# A nanobody against a ribosomal subunit interface protein

The starting design is a 124-residue nanobody (VHH) that lies across the strands of its target, a ribosomal subunit interface protein from the Bacteroidota/Chlorobiota group.

Target: MQQPRITARQFDASDGLRAHIAKQMGSLDRLYDGIHDPRVVLAEQSGSKRAEVALRVYRQTLTASAEASSHESAVDEAVRQMRRRVLRYKARLRRK

Starting design: QVQLQESGGGLVQPGGSLRLSCAASGRTSSSSWMGWFRQAPGKGREFVASIHIIFGITDYTDSVKGRFTISRDNAKNTMYLQMNNLKPEDTATYYCARPIGFASARLEDAENHWGQGTQVTVSS

Structure prediction before any mutation:
């Protein structure tokens, strides 16, 4: 999987945060090797930190989002949700 | 808390066009998807189109592909549905939808906030 495209809205994401995002998004490769075009947008919304994640699989794009007290925690939760999305998608491929 | 207001419906001849609008106000939803559903008399509510407000990703039910275009003006917090080449089977009440919690692209697995609906009638 390519390195994720990371957009941080109205702040500069630290090297540590970028490395954390790359690691969390990269962990999805163990679930399915057909993942492309990983994207992460970080924002603040209503006093919370928000992470939006997207990735491309065959014929569709999967998305997940989460809010938390830190961007790292928001990414962790968004990736956890994305893991469930990838597993569901993979299960549909097996059933046909 | 969240308010959705549809507009732009009306009576139009087959082959005509309408543009629906959905203005959102109030506290933002936890999901970044928004969409349109429709309900014809005696039928269930069905998915029409959706857009992801962050990534701009769109999805459409097959019967409207190439005729309908969903878009969003982020500055105005308004979603649009441009409907071209309208057919009698497009006659329905059209509802704006915003998921309350997590949702997939078609919003069909979500509990949604709904607008009150706007009538679209395609008739000669």
């Amino acid at each position: 999987m390519q390195q994720p495209r990371i957009t941080a809205r109205q702040f500069d994401a630290s090297d540590g945060l970028r490395a954390h995002i790359a690691k969390q998004m990269g962990s999805l490769d163990r679930l399915y090797d057909g993942i492309h075009d990983p994207r992460v947008v970080l924002a603040e919304q209503s006093g919370s930190k928000r992470a939006e994640v997207a990735l491309r699989v065959y014929r569709q794009t999967l998305t997940a989002s989460a809010e938390a007290s830190s961007h790292e925690s928001a990414v962790d939760e968004a990736v956890r949700q994305m893991r469930r999305r990838v597993l569901r998608y993979k299960a549909r491929l097996r059933r046909k | 808390q969240v308010q959705l207001q549809e507009s732009g419906g009306g009576l139009v001849q087959p082959g005509g066009s309408l543009r629906l609008s959905c203005a959102a106000s109030g506290r933002t939803s936890s999901s970044s998807w928004m969409g349109w559903f429709r309900q014809a008399p005696g039928k269930g509510r069905e998915f029409v189109a959706s857009i992801h407000i962050i990534f701009g990703i769109t999805d459409y039910t097959d019967s409207v592909k190439g005729r309908f275009t969903i878009s969003r003006d982020n500055a105005k917090n308004t979603m649009y549905l441009q409907m071209n080449n309208l057919k009698p089977e497009d006659t329905a009440t059209y509802y704006c939808a915003r998921p309350i919690g997590f949702a997939s692209a078609r919003l069909e697995d979500a509990e949604n906030h709904w607008g009150q609906g706007t009538q679209v009638t395609v008739s000669s």

Numbering runs sequentially along each chain. All structures here, and every gain, loss or tie, are computed rather than measured.

In CDR1, the S30 backbone, S32 and W33 hydrogen-bond to target R50, E52 and T63, respectively. In CDR2, H52 rests on target T63, I54 on V41 and E52, and I57 on T61, while F55 covers R39, V41 and E52 through A54. From CDR3, F102 reaches R85 on a target helix.

## The loops along the strands

S32L+H52P+I57L+F102L scores far below the starting design. No reliable pose emerges. Losing the hydroxyl that bonds to target E52 could matter, as could a proline constraining CDR2, but the causes cannot be separated.

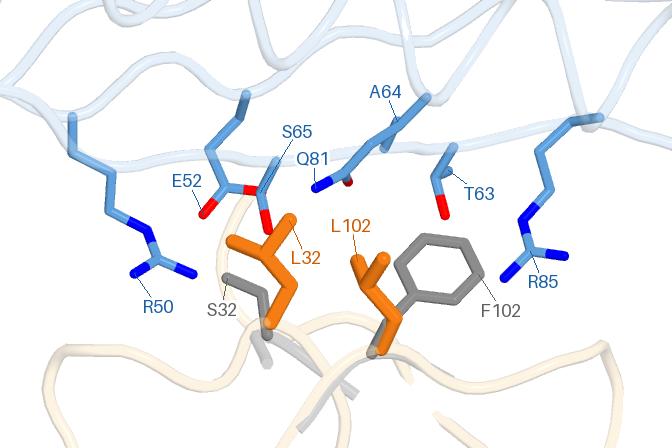
F102L and S32L, overlaid on the earlier pose near target R50, E52 and R85, with old side chains gray, new ones orange and target residues blue. In every panel, a dashed line is a polar contact in that particular model; the text counts only contacts that most of the models share.

With R27S+S32E+F55L+D109E, computed binding goes down. The binder sits differently: E32 forms a salt bridge with target R9 but lies near the like-charged E52. L55 keeps target R39 and V41, adding a backbone hydrogen bond to R39, but leaves E52 through A54. Repulsion and reduced packing may both contribute.

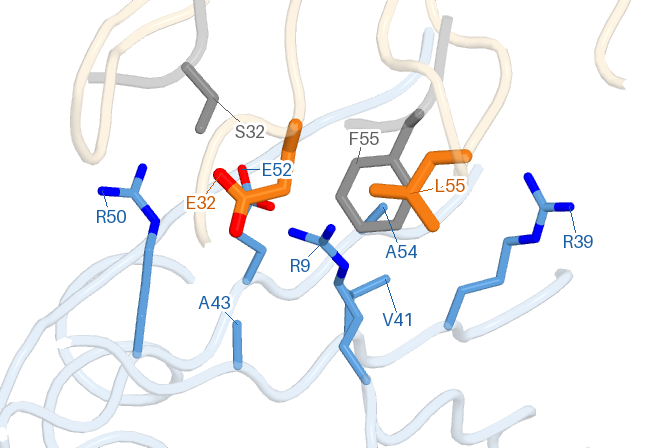
F55L and S32E with target R9, R39, V41 and E52.

## CDR3 and the target helix

A103N+S104A scores above the starting design. Neither position had a steady contact before. Now N103 lies against target Q81 and makes a backbone hydrogen bond to R85, which A104 grazes, while binder F102 gains packing on R50, A66 and E67. The pair appears to seat CDR3 better, and this becomes the working design.

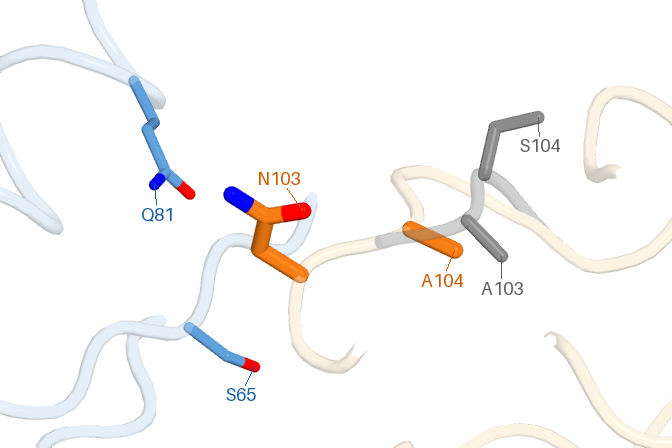
A103N and S104A near target S65 and Q81.

R106S sends computed binding sharply down. The variant has no dependable pose, although R106 had no steady target contact, so the contacts do not explain the drop.

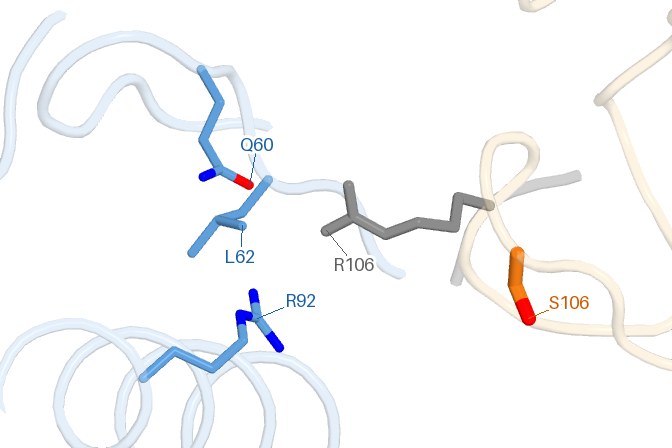
R106S, overlaid on the earlier pose near target Q60, L62 and R92.

## Contacts around target R50 and E52

S32D+F55S scores well below the working design. No convincing pose is found. Binder S32 was hydrogen-bonding to target R50 and E52, and aspartate would put a negative charge beside that glutamate. Serine at 55 also removes a broad packing surface. Either could be responsible.

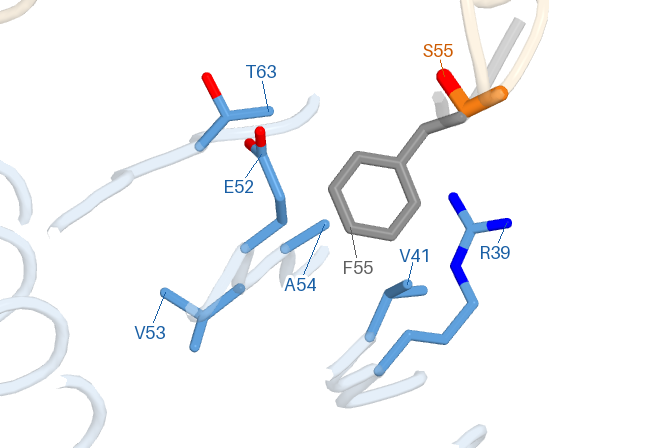
F55S, overlaid on the earlier pose with target R39, V41, E52 and A54.

Computed binding falls with F102G. The ring lay on target R50 and S65 through E67, whereas glycine holds no steady contact, suggesting that this patch rewards a side chain that covers it.

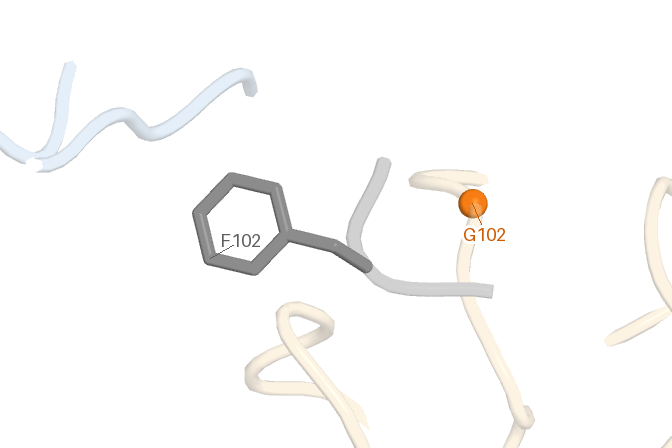
F102G, with no target residue close enough to be drawn.

S30W+I54Y scores about level with the working design and is not kept. W30 preserves the hydrogen bond to target R50, which uses the binder's backbone. Y54 gives up target V41, keeps E52, packs against R9 and R50, and hydrogen-bonds to Q45. The exchange brings no apparent net benefit.

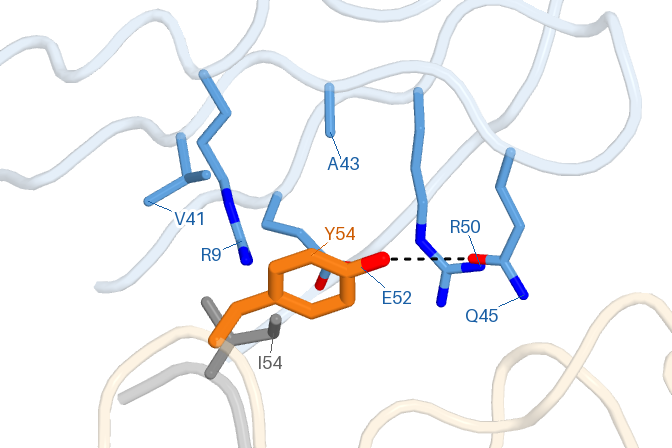
I54Y with target R9, V41, Q45, R50 and E52.

For S32N+A105S, computed binding drops steeply. The pose shifts, with N32 bonding to target R9 and E52 instead of R50 and E52. S105 only brushes target R85, where alanine had packed, and binder N103 loses its backbone bond there. Binder H52 moves from target T63 to E52. The new contacts seem a poor trade for the old seating.

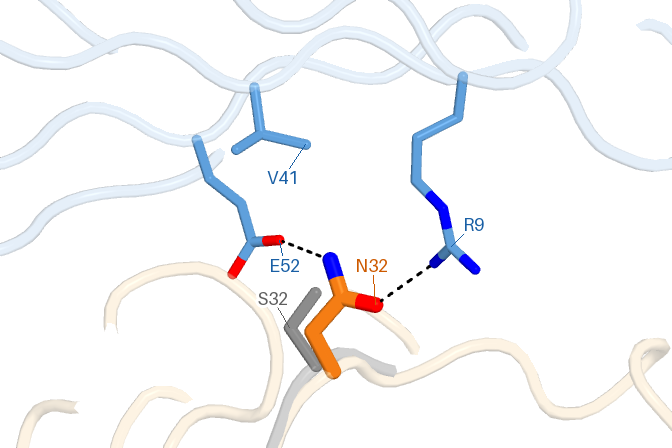
S32N with target R9, V41 and E52.

## Packing by CDR2 and CDR3

H52N+F102Y lands far below the working design. N52 scarcely reaches target T63, Y102 has no steady hold on the patch that phenylalanine covered, and binder S32 loses its bond to target R50. The added hydroxyl may fit poorly, but it is not tested alone.

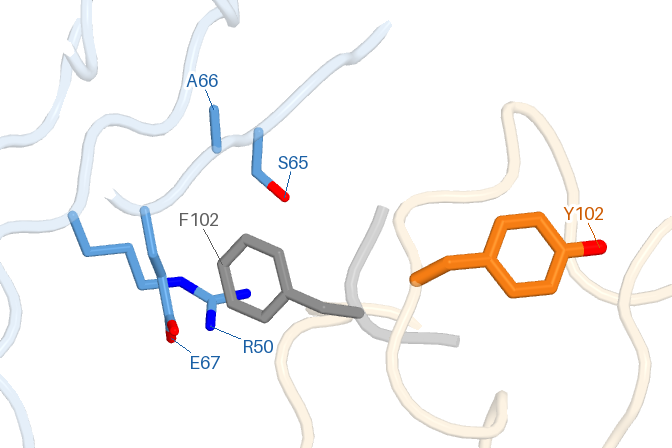
F102Y with target R50, S65, A66 and E67.

F102I+N103T also takes computed binding a long way down. I102 leaves the strands and only skims target Q81 and R85. T103 lacks asparagine's Q81 packing and backbone bond to R85, and binder A105 comes off R85 too. CDR3 appears to lose its footing.

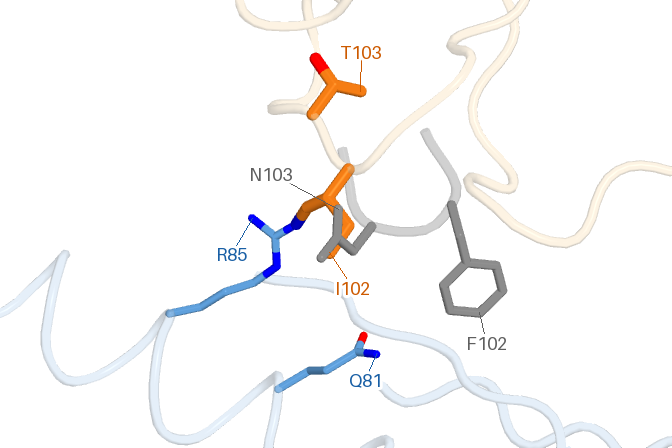
F102I and N103T near target Q81 and R85.

S31I+H52L+I54V+F102H scores much lower than the working design. It alters binder residues that packed on target T63, V41, E52 and the patch around A66. Without a trustworthy pose, no single substitution can be blamed.

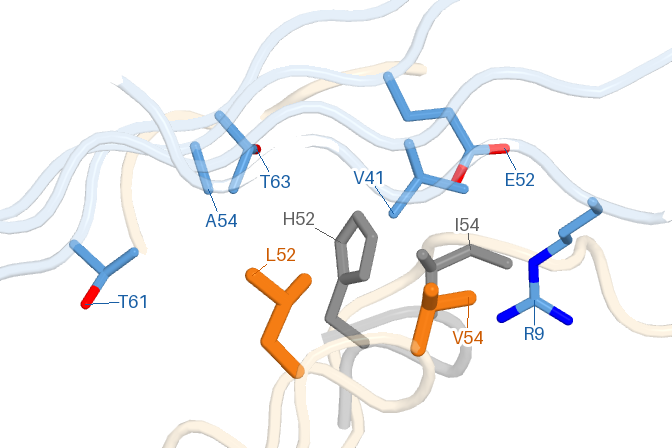
I54V and H52L with target V41, E52, T61 and T63.

With F55I alone, computed binding falls heavily. The variant finds no reliable pose. Isoleucine is hydrophobic, but its branched shape probably cannot replace a flat ring spanning target R39, V41 and E52 through A54.

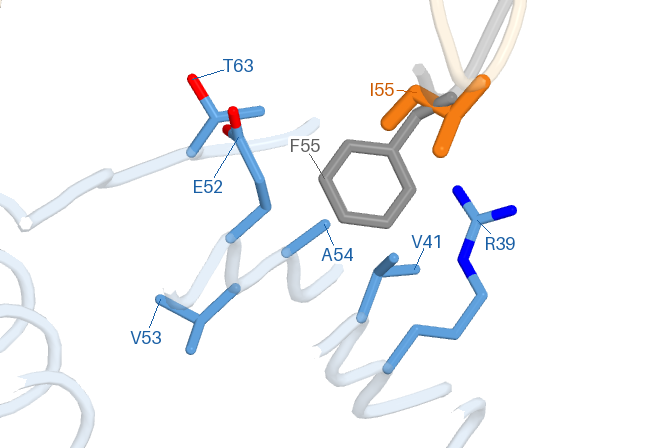
F55I, overlaid on the earlier pose with target R39, V41, E52 and A54.

F55L likewise scores far below the working design. Its pose is also uncertain. Moving the branch farther from the backbone does not help, which suggests that this site needs more than hydrophobicity.

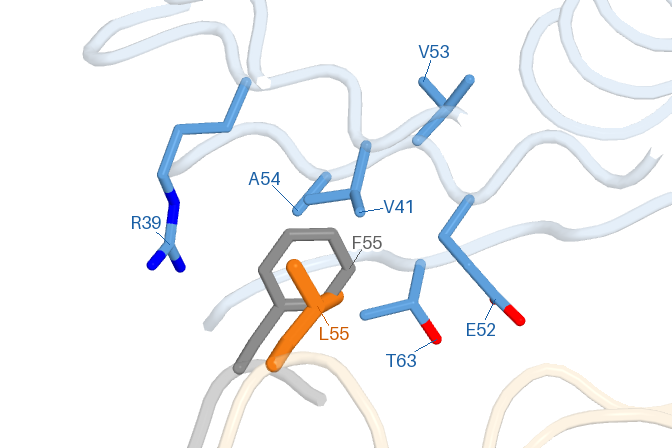
F55L with target R39, V41, E52 and A54.

F102I by itself raises computed binding. Isoleucine packs on the same target residues as phenylalanine, R50 and S65 through E67, so the contacts alone do not explain the gain. It does point to N103T, alone or in combination, as the source of the earlier pair's drop. F102I joins the working design.

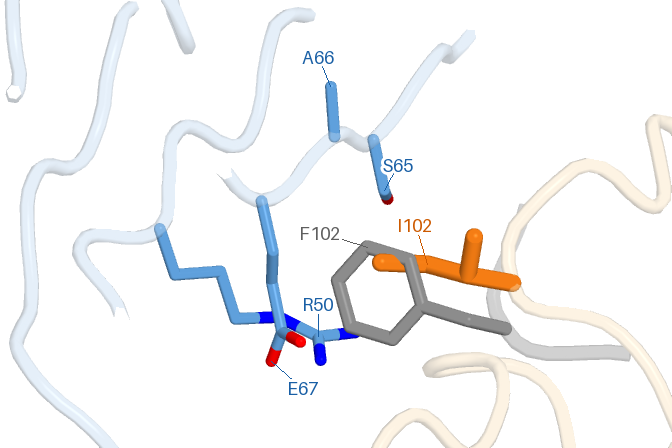
F102I with target R50, S65, A66 and E67.

G56D+N103D+R106S+N112V scores above the working design. Of these positions, only 103 has steady target contacts. Asparagine hydrogen-bonded to Q81 and, through its backbone, to R85. Aspartate instead forms a salt bridge with R85, packs on S65 and hydrogen-bonds to the S65 backbone. Binder W33 regains its bond to target T63, while I102 comes off R50 and S65.

Charge pairing is a plausible source of the gain, though no variant isolates it. R106S is tolerated here despite its earlier drop, so its effect seems to depend on context. All four substitutions are carried forward.

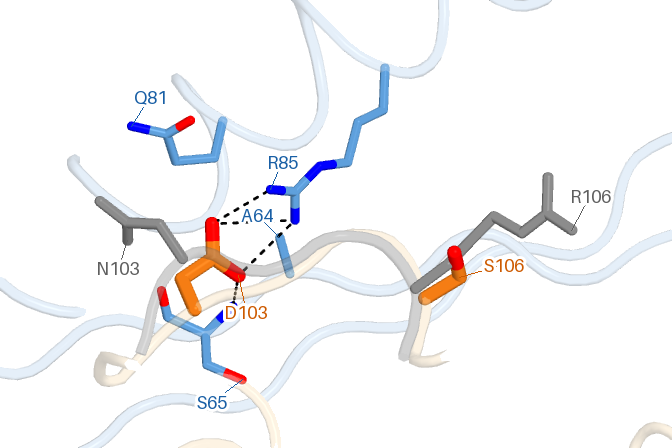
N103D and R106S near target S65, Q81 and R85.

S31T+F55H brings computed binding far down. No firm pose results. Binder S31 only grazed target R50, making the loss of F55 the likelier cause: histidine is flat, but smaller and more polar. The pair leaves that unproven.

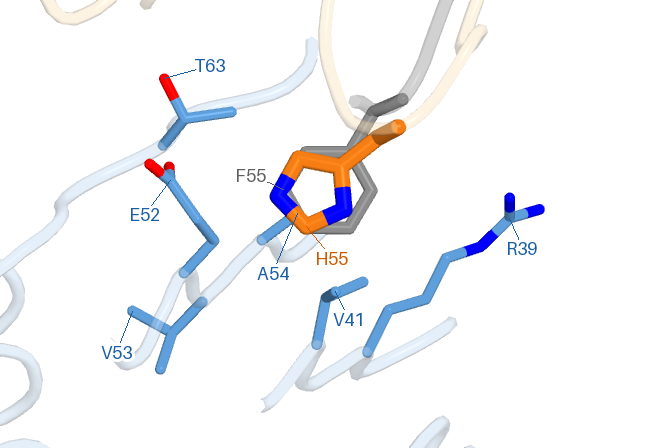
F55H, overlaid on the earlier pose with target R39, V41, E52 and A54.

## The final interface

The best design carries G56D+F102I+A103D+S104A+R106S+N112V relative to the start. It scores far above the starting design, with a confidently predicted interface.

Final design: QVQLQESGGGLVQPGGSLRLSCAASGRTSSSSWMGWFRQAPGKGREFVASIHIIFDITDYTDSVKGRFTISRDNAKNTMYLQMNNLKPEDTATYYCARPIGIDAASLEDAEVHWGQGTQVTVSS

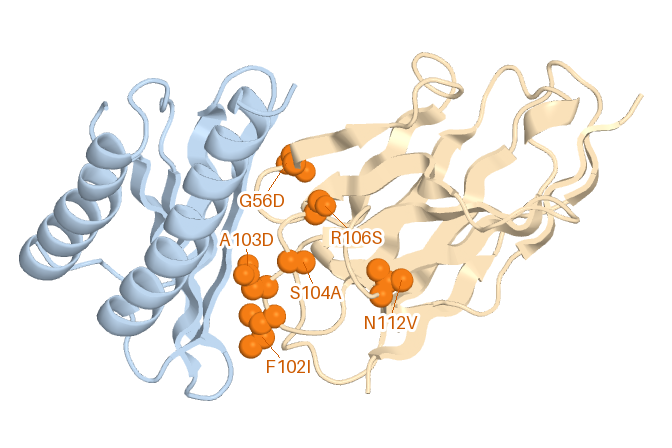
The final complex, with the target pale blue, the binder pale orange and side chains that differ from the start as orange spheres.

The predictions favor a binder that covers the strands and reaches the helix at target R85. Phenylalanine at binder 55 spans target R39, V41 and E52 through A54, and every variant replacing it scores lower. Serine at binder 32 supplies a small, neutral partner for both target R50 and E52. Binder T28, S30 and W33 add hydrogen bonds to target Q45, R50 and T63, while H52, I54 and I57 pack alongside. Positions 30 and 54 tolerate larger aromatic residues, at least together.

In CDR3, the predictions favor isoleucine at 102 against target A66 and E67, aspartate at 103 between S65 and R85, and alanine at 105 against R85. They argue against aliphatic replacements for F55, glycine at 102 and, more tentatively, threonine at 103 or an acidic residue at 32 beside target E52.